# A helical minibinder against a Microbacteriaceae monooxygenase

The starting design is a 73-residue minibinder that lays two helices against an antibiotic biosynthesis monooxygenase from Microbacteriaceae.

Target: MPDSADPVTLIATFRAQQGQGSTVMSLISAYGEVVRAEPGNIFFDIYTDRDDSHAFVIIERYQNHDAFQQHLGGAAGAEFNSHLGPLIEGDGSELQFLRMAP

Starting design: MRERERERERERERERERREAEEVLRRIADNVLRIIEELGGSPEERERIERLRARYIEQYARYLGVPDFRFRR

The predicted pose of the binder on its target:
Amino acid sequence: MPDSADPVTLIATFRAQQGQGSTVMSLISAYGEVVRAEPGNIFFDIYTDRDDSHAFVIIERYQNHDAFQQHLGGAAGAEFNSHLGPLIEGDGSELQFLRMAP
Amino acid sequence: MRERERERERERERERERREAEEVLRRIADNVLRIIEELGGSPEERERIERLRARYIEQYARYLGVPDFRFRR
């Protein structure tokens, strides 16, 4: 089990459906403002692949597991998903949780 | 003999940690399900939101060492 006091750092990826890149960018940018206002969010940085504006990469960090859990349980995320779902390929984000190097 | 006792204690600690993670995850999932209900919308819309949230939460569950956790019971 990870230490509950450790920061939580992750990469989230998903792909916008063809033609929906700008719409998805607008949605995730607005959601990012809400996420960055969460007391426990350290950063929420939004990128697309340099050669593919439909391939989104979000790099996120939260102060600890409690902060990330509050983020996961929040209404803003569910509301964001209600708008995002029809605009992306697949069943949602792929997540990669990161461990700090020794 | 002491070595065996310490091993049993470590096993109980791991099981306790797993149960605690499951309880937290269940609380989060139940809260999210309630939020989805409150958002309203068609059954199809709610199911879609559910899939996206479930995928997110279940990947976190694997990270916490609870790979069998499911968003819905």

Binder helix 1 runs along the target's helical surface from Q69 to E79. Helix 2 reaches across to the target's D91 loop and the strand carrying L95 and F97.

All structures and outcomes here come from computation, not from measured binding. Each variant is compared with the working design, the best so far, and every substitution is in the binder.

## The aromatic patch and its surroundings

Problem: In which direction do Y56L and Y63L push predicted binding?

Solution: Sharply downward, with no reliable placement on the target. Binder Y56 packs against target F68, L72 and L95 and hydrogen-bonds to target E60, while Y63 covers target P2, H65 and F97. Leucine offers neither ring nor hydroxyl, but either substitution could be responsible.

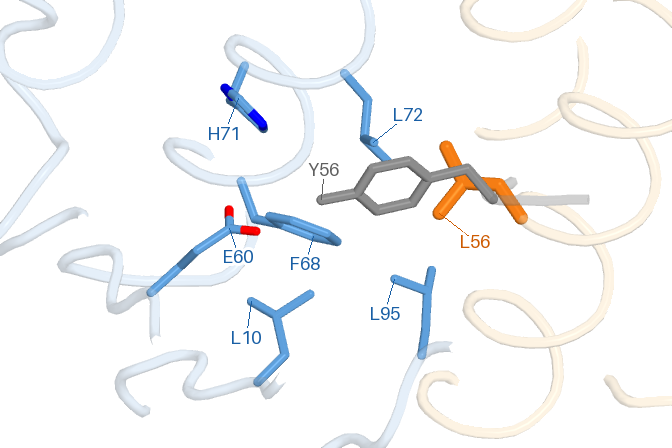
Y56L near target E60, F68, L72 and L95, with the old side chain gray, the new one orange and target residues blue. Here and below, any dashes link polar atoms that lie close in one sampled model; a bond that most other predictions lack is treated as absent in the text.

Problem: Would dropping R55K with L64P mean missing a better binder?

Solution: No, predicted binding collapses and the pose becomes uncertain. Binder R55 has a salt bridge to target E94 and a hydrogen bond to the S93 backbone; L64 touches target P2. Lysine keeps the charge, so helix-disrupting proline is a plausible, unproven cause.

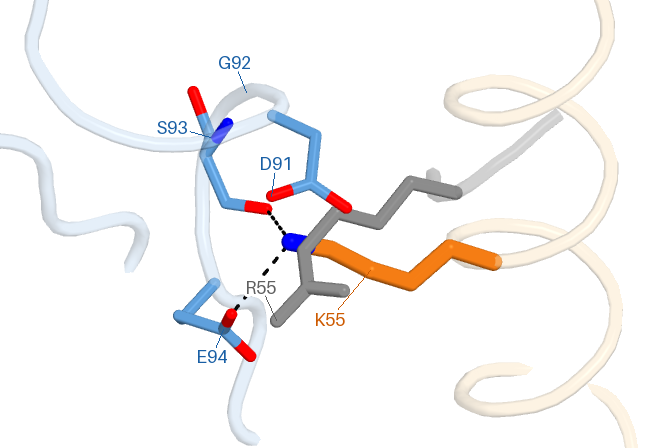
R55K beside target D91, G92, S93 and E94.

Problem: Are I35V and Y60F harmful or helpful to the complex?

Solution: Very harmful in the prediction, which finds no dependable pose. Binder I35 rests on target A75. Y60 packs among target F68, L72 and F97 and hydrogen-bonds to H65 and Q69. Phenylalanine lacks the hydroxyl for those bonds, though the smaller valine may also matter.

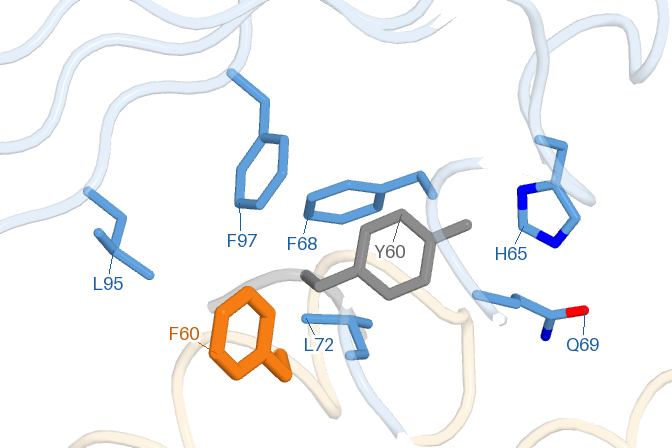
Y60F among target H65, F68, Q69, L72 and F97.

Problem: Do N31R and V32F weaken binding?

Solution: Yes, greatly, and the modelled placement is no longer trustworthy. Binder N31 hydrogen-bonds to the backbone of target G73, and V32 packs on that glycine. Such a close approach probably leaves little room for bigger side chains.

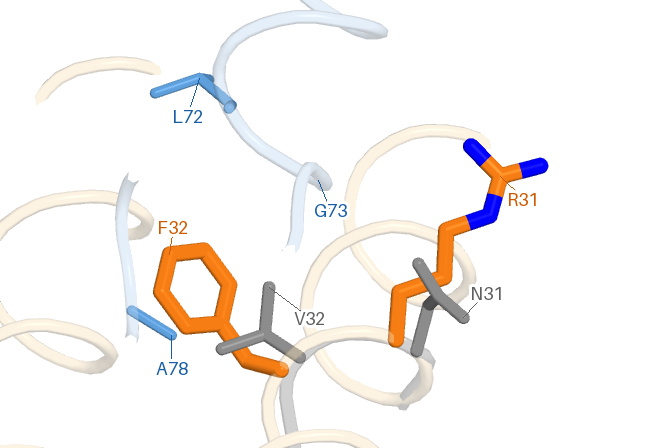
N31R and V32F, laid onto the earlier pose, near target L72, G73 and A78.

## Helix 2, from the target's L72 to its D91 loop

Problem: Which way do E22R and L52M move predicted binding?

Solution: Upward. Binder position 22 has no consistent target contact before or after. M52 keeps leucine's contacts with target N81, G85 and D91 and adds L84 and G92. Flexible methionine may fill this site better, although its effect is not isolated. Both substitutions enter the working design.

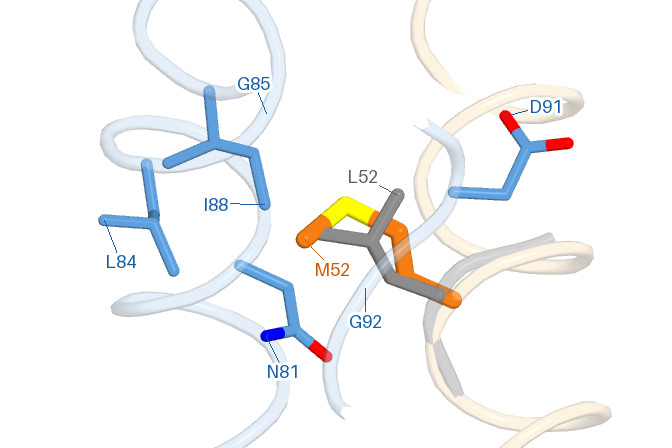
L52M among target N81, L84, G85, D91 and G92.

Problem: Would leaving out R18K with Y56R sacrifice a better binder?

Solution: No, expected binding falls steeply. Binder position 18 loses only a glancing touch on target M1. R56 hydrogen-bonds to target N81 and S93 and keeps L95, but gives up F68 and L72. The binder shifts and loses helix 1 contacts, perhaps because a charge suits this hydrophobic patch poorly.

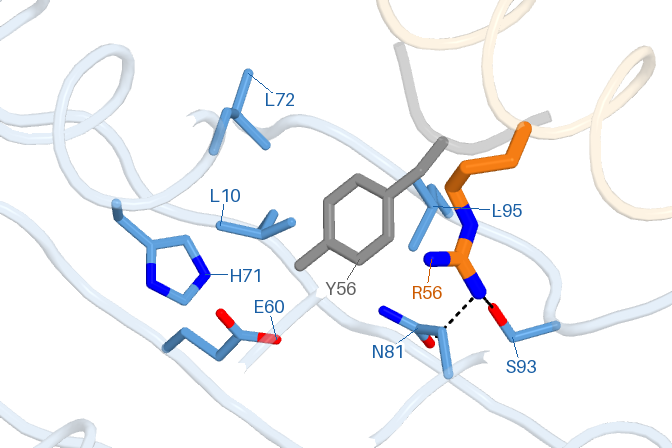
Y56R near target L72, N81, S93 and L95.

Problem: Does I57R harm or help the complex?

Solution: It does severe predicted harm, leaving no credible pose. Binder I57 only grazes target L72, so lost contact explains little. A long, charged side chain may be hard to accommodate beside that leucine.

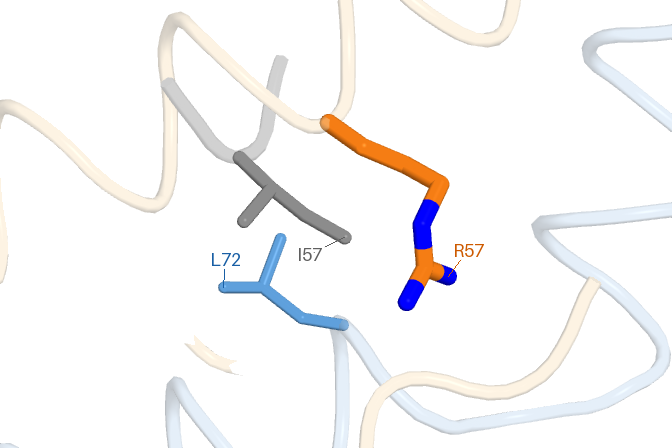
I57R beside target L72.

Problem: Do E17L and R55A weaken binding?

Solution: No, predicted binding looks unaffected. Binder position 17 still packs on target M1. A55 merely brushes target D91, giving up arginine's G92 packing, S93 hydrogen bond and E94 salt bridge. Those contacts seem dispensable, unless L17 compensates. Neither substitution is kept.

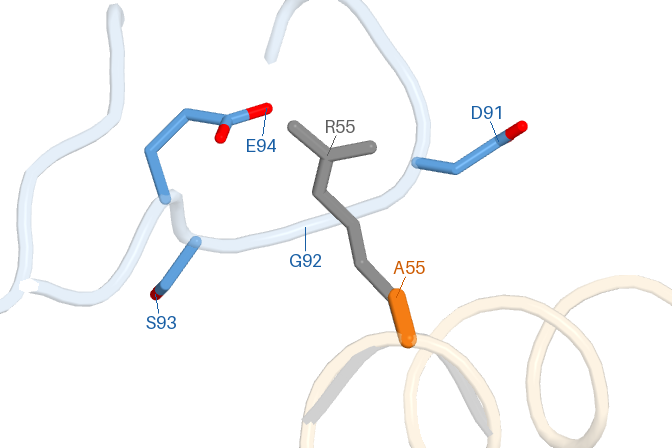
R55A beside target D91, G92, S93 and E94.

Problem: In which direction does R51Y push predicted binding?

Solution: Downward. Tyrosine still packs on target D91 but cannot form arginine's salt bridge, and binder M52 and R55 each lose a contact with that loop. The charge pair probably helps hold this end of helix 2.

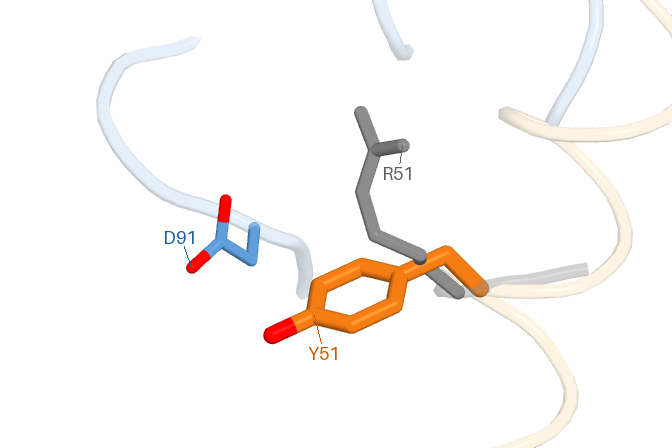
R51Y beside target D91.

Problem: If I drop I57L, do I miss a better binder?

Solution: No, it is predicted to bind about the same, and I57 stays. Leucine skims target L72 just as isoleucine does. Given the arginine result, this position seems to prefer a moderately sized hydrophobic residue.

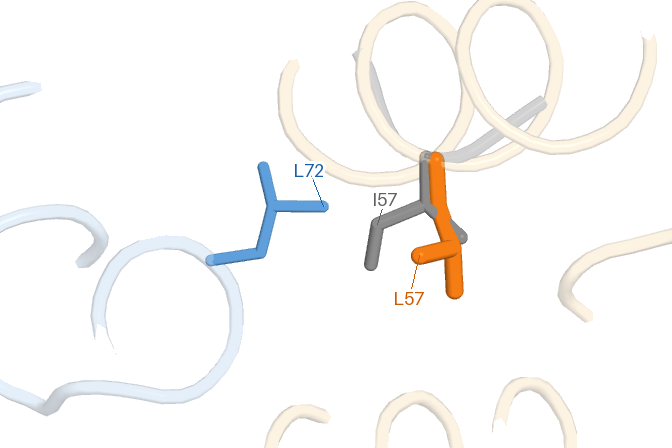
I57L beside target L72.

## The target's helical face and N-terminus

Problem: Are R51A, R53F and Y56L harmful or helpful together?

Solution: Very harmful, as modelled. Binder position 51 loses its salt bridge to target D91, and 53 its hydrogen bonds to target L72 and N81. The binder adopts a different pose, with F53 on target A30 and Y31 and L56 on target A76. Removing several polar anchors together may let it wander.

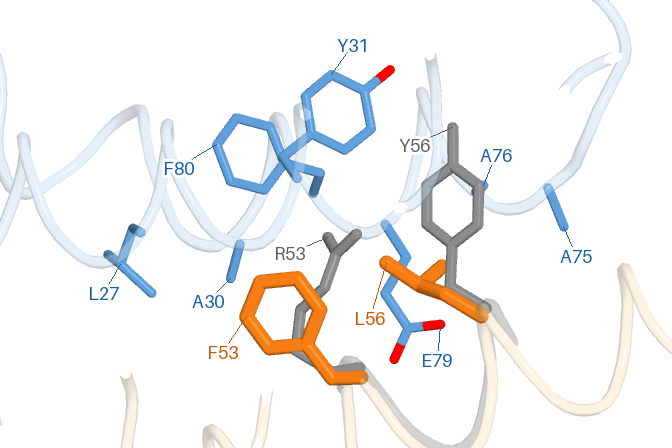
R53F and Y56L near target A30, Y31 and A76, with the old binder laid onto the new pose.

Problem: Do R18E, I28V and V32I weaken binding?

Solution: Yes, predicted binding drops a long way. Binder E18 has no stable contact, V28 keeps target L72 but loses Q69, and position 32 moves from target G73 to A78 as the pose slides. Helix 1 may be sensitive to small changes in shape, though the new charge could contribute.

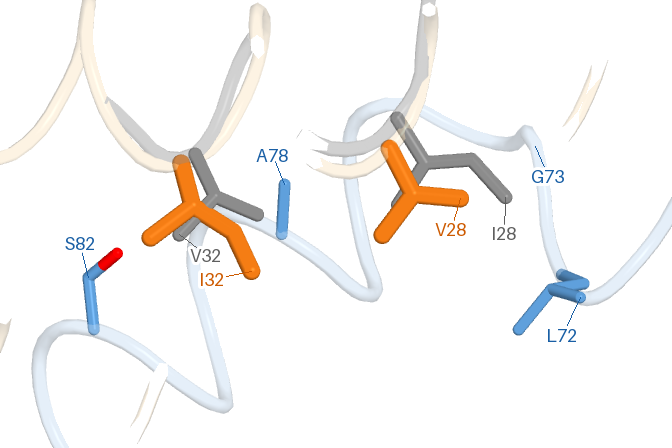
I28V and V32I near target L72, G73 and A78, with the old binder laid onto the new pose.

Problem: Where does E17L alone take predicted binding?

Solution: Nowhere; it stays about level, and E17 remains. Both side chains pack on target M1. Since leucine brings no clear gain, it is unlikely to have masked a large cost from R55A earlier.

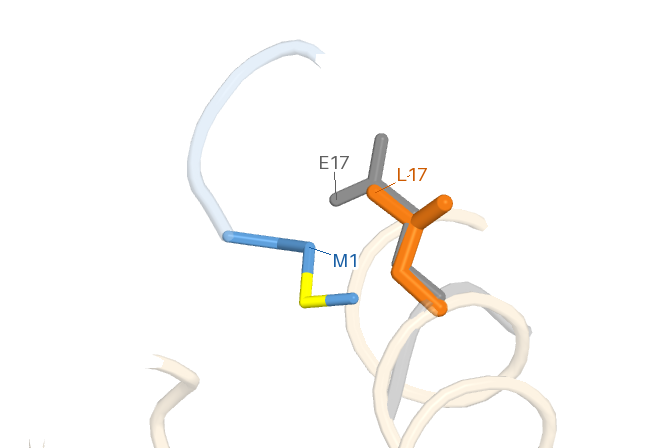
E17L beside target M1.

Problem: Would dropping R53Q mean missing a better binder?

Solution: Yes, it is predicted to bind better, and it joins the working design. Glutamine loses arginine's hydrogen bond to the target L72 backbone, keeps one to N81 and packs on A78. Binder Y56 gains a hydrogen bond to the target S93 backbone. A shorter, neutral polar residue seems to fit better here.

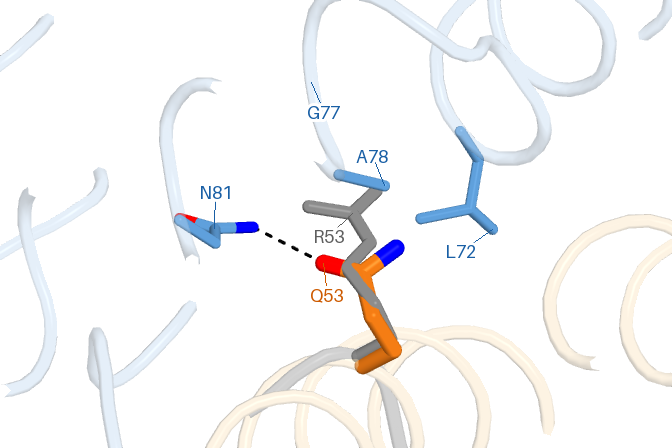
R53Q near target L72, G77, A78 and N81.

## Hydrophobic packing along both helices

Problem: Is I49L harmful or helpful to the complex?

Solution: Very harmful in this prediction. Binder position 49 moves from target S82 to G85 and P86, and helix 1 loses its contacts with target Q69 and its hydrogen bond to G73. Leucine's different branching may fit poorly among these particular neighbours.

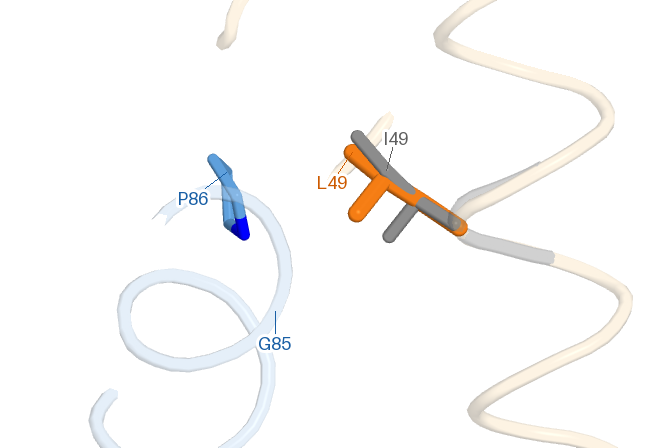
I49L near target G85 and P86, with the old binder laid onto the new pose.

Problem: Do L39V, Y63Q and L64F weaken binding?

Solution: Yes, by a wide predicted margin. Binder V39 no longer packs on target A78 and E79. Q63 keeps target F97 but loses P2 and H65. F64 now covers those three target residues, yet this evidently fails to offset the variant's losses.

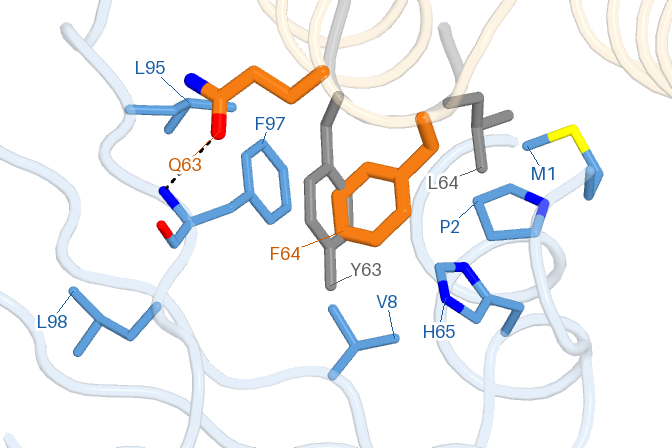
Y63Q and L64F near target P2, H65 and F97.

Problem: In which direction do L39I, I49L and Y56N push predicted binding?

Solution: Upward, and all three enter the working design. Binder I39 keeps target A78 but loses E79, while L49 packs on target A78, N81 and S82. N56 retains only target L95, so the ring is not essential here. I49L fared badly alone, which suggests its fit depends on the accompanying substitutions.

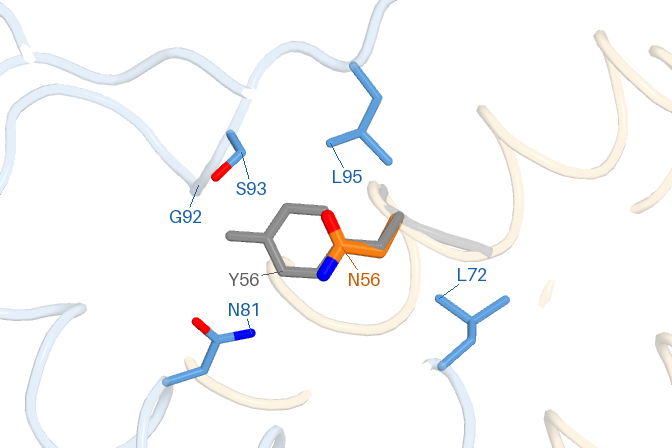
Y56N near target L72, N81, S93 and L95.

Problem: Would discarding I28Y with I39H cost a better binder?

Solution: No, predicted binding declines. Binder Y28 leaves target Q69 to pack on A78 and hydrogen-bond to N81, while H39 loses its hold on A78. The pose shifts, parting helix 1 from target G73. The rings may be too bulky for this close fit.

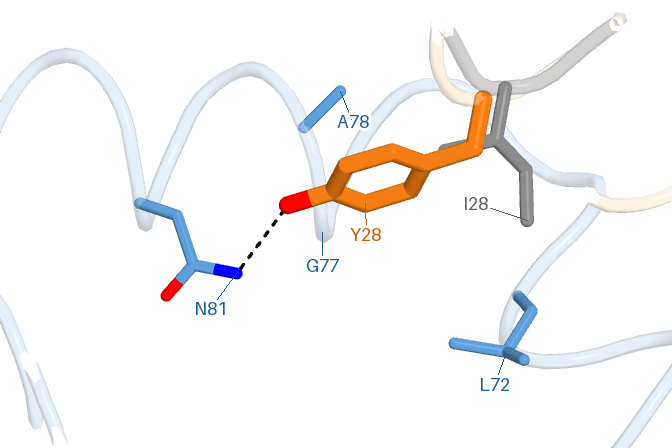
I28Y near target L72, A78 and N81, with the old binder laid onto the new pose.

## What the target wants from a binder

The best design carries E22R, L39I, I49L, L52M, R53Q and Y56N. It is predicted to bind far better than the start, with a confidently modelled interface.

Final design: MRERERERERERERERERREAREVLRRIADNVLRIIEEIGGSPEERERLERMQARNIEQYARYLGVPDFRFRR

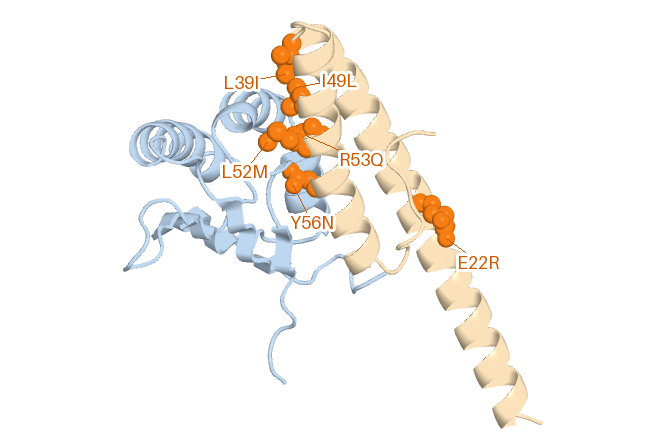
The final complex, with the target pale blue, the binder pale orange and the substituted side chains as orange spheres.

On helix 1, the predictions favor aliphatic residues at binder positions 28, 32, 35 and 39, with N31 bonding to the target G73 backbone. On helix 2, they favor R51 against target D91, flexible M52 beside target L84, neutral polar Q53 at target N81, and isoleucine or leucine at 57. Binder Y60 and Y63 are best kept over target H65 and F97, though neither was changed alone. L49 and N56 are supported only together with I39, while positions 17 and 55 appear more tolerant.

The predictions argue against losing the charge at binder position 51 or adding one at 57. Less certainly, they disfavor leucine or arginine at 56, proline at 64 and bulky residues where helix 1 approaches target G73.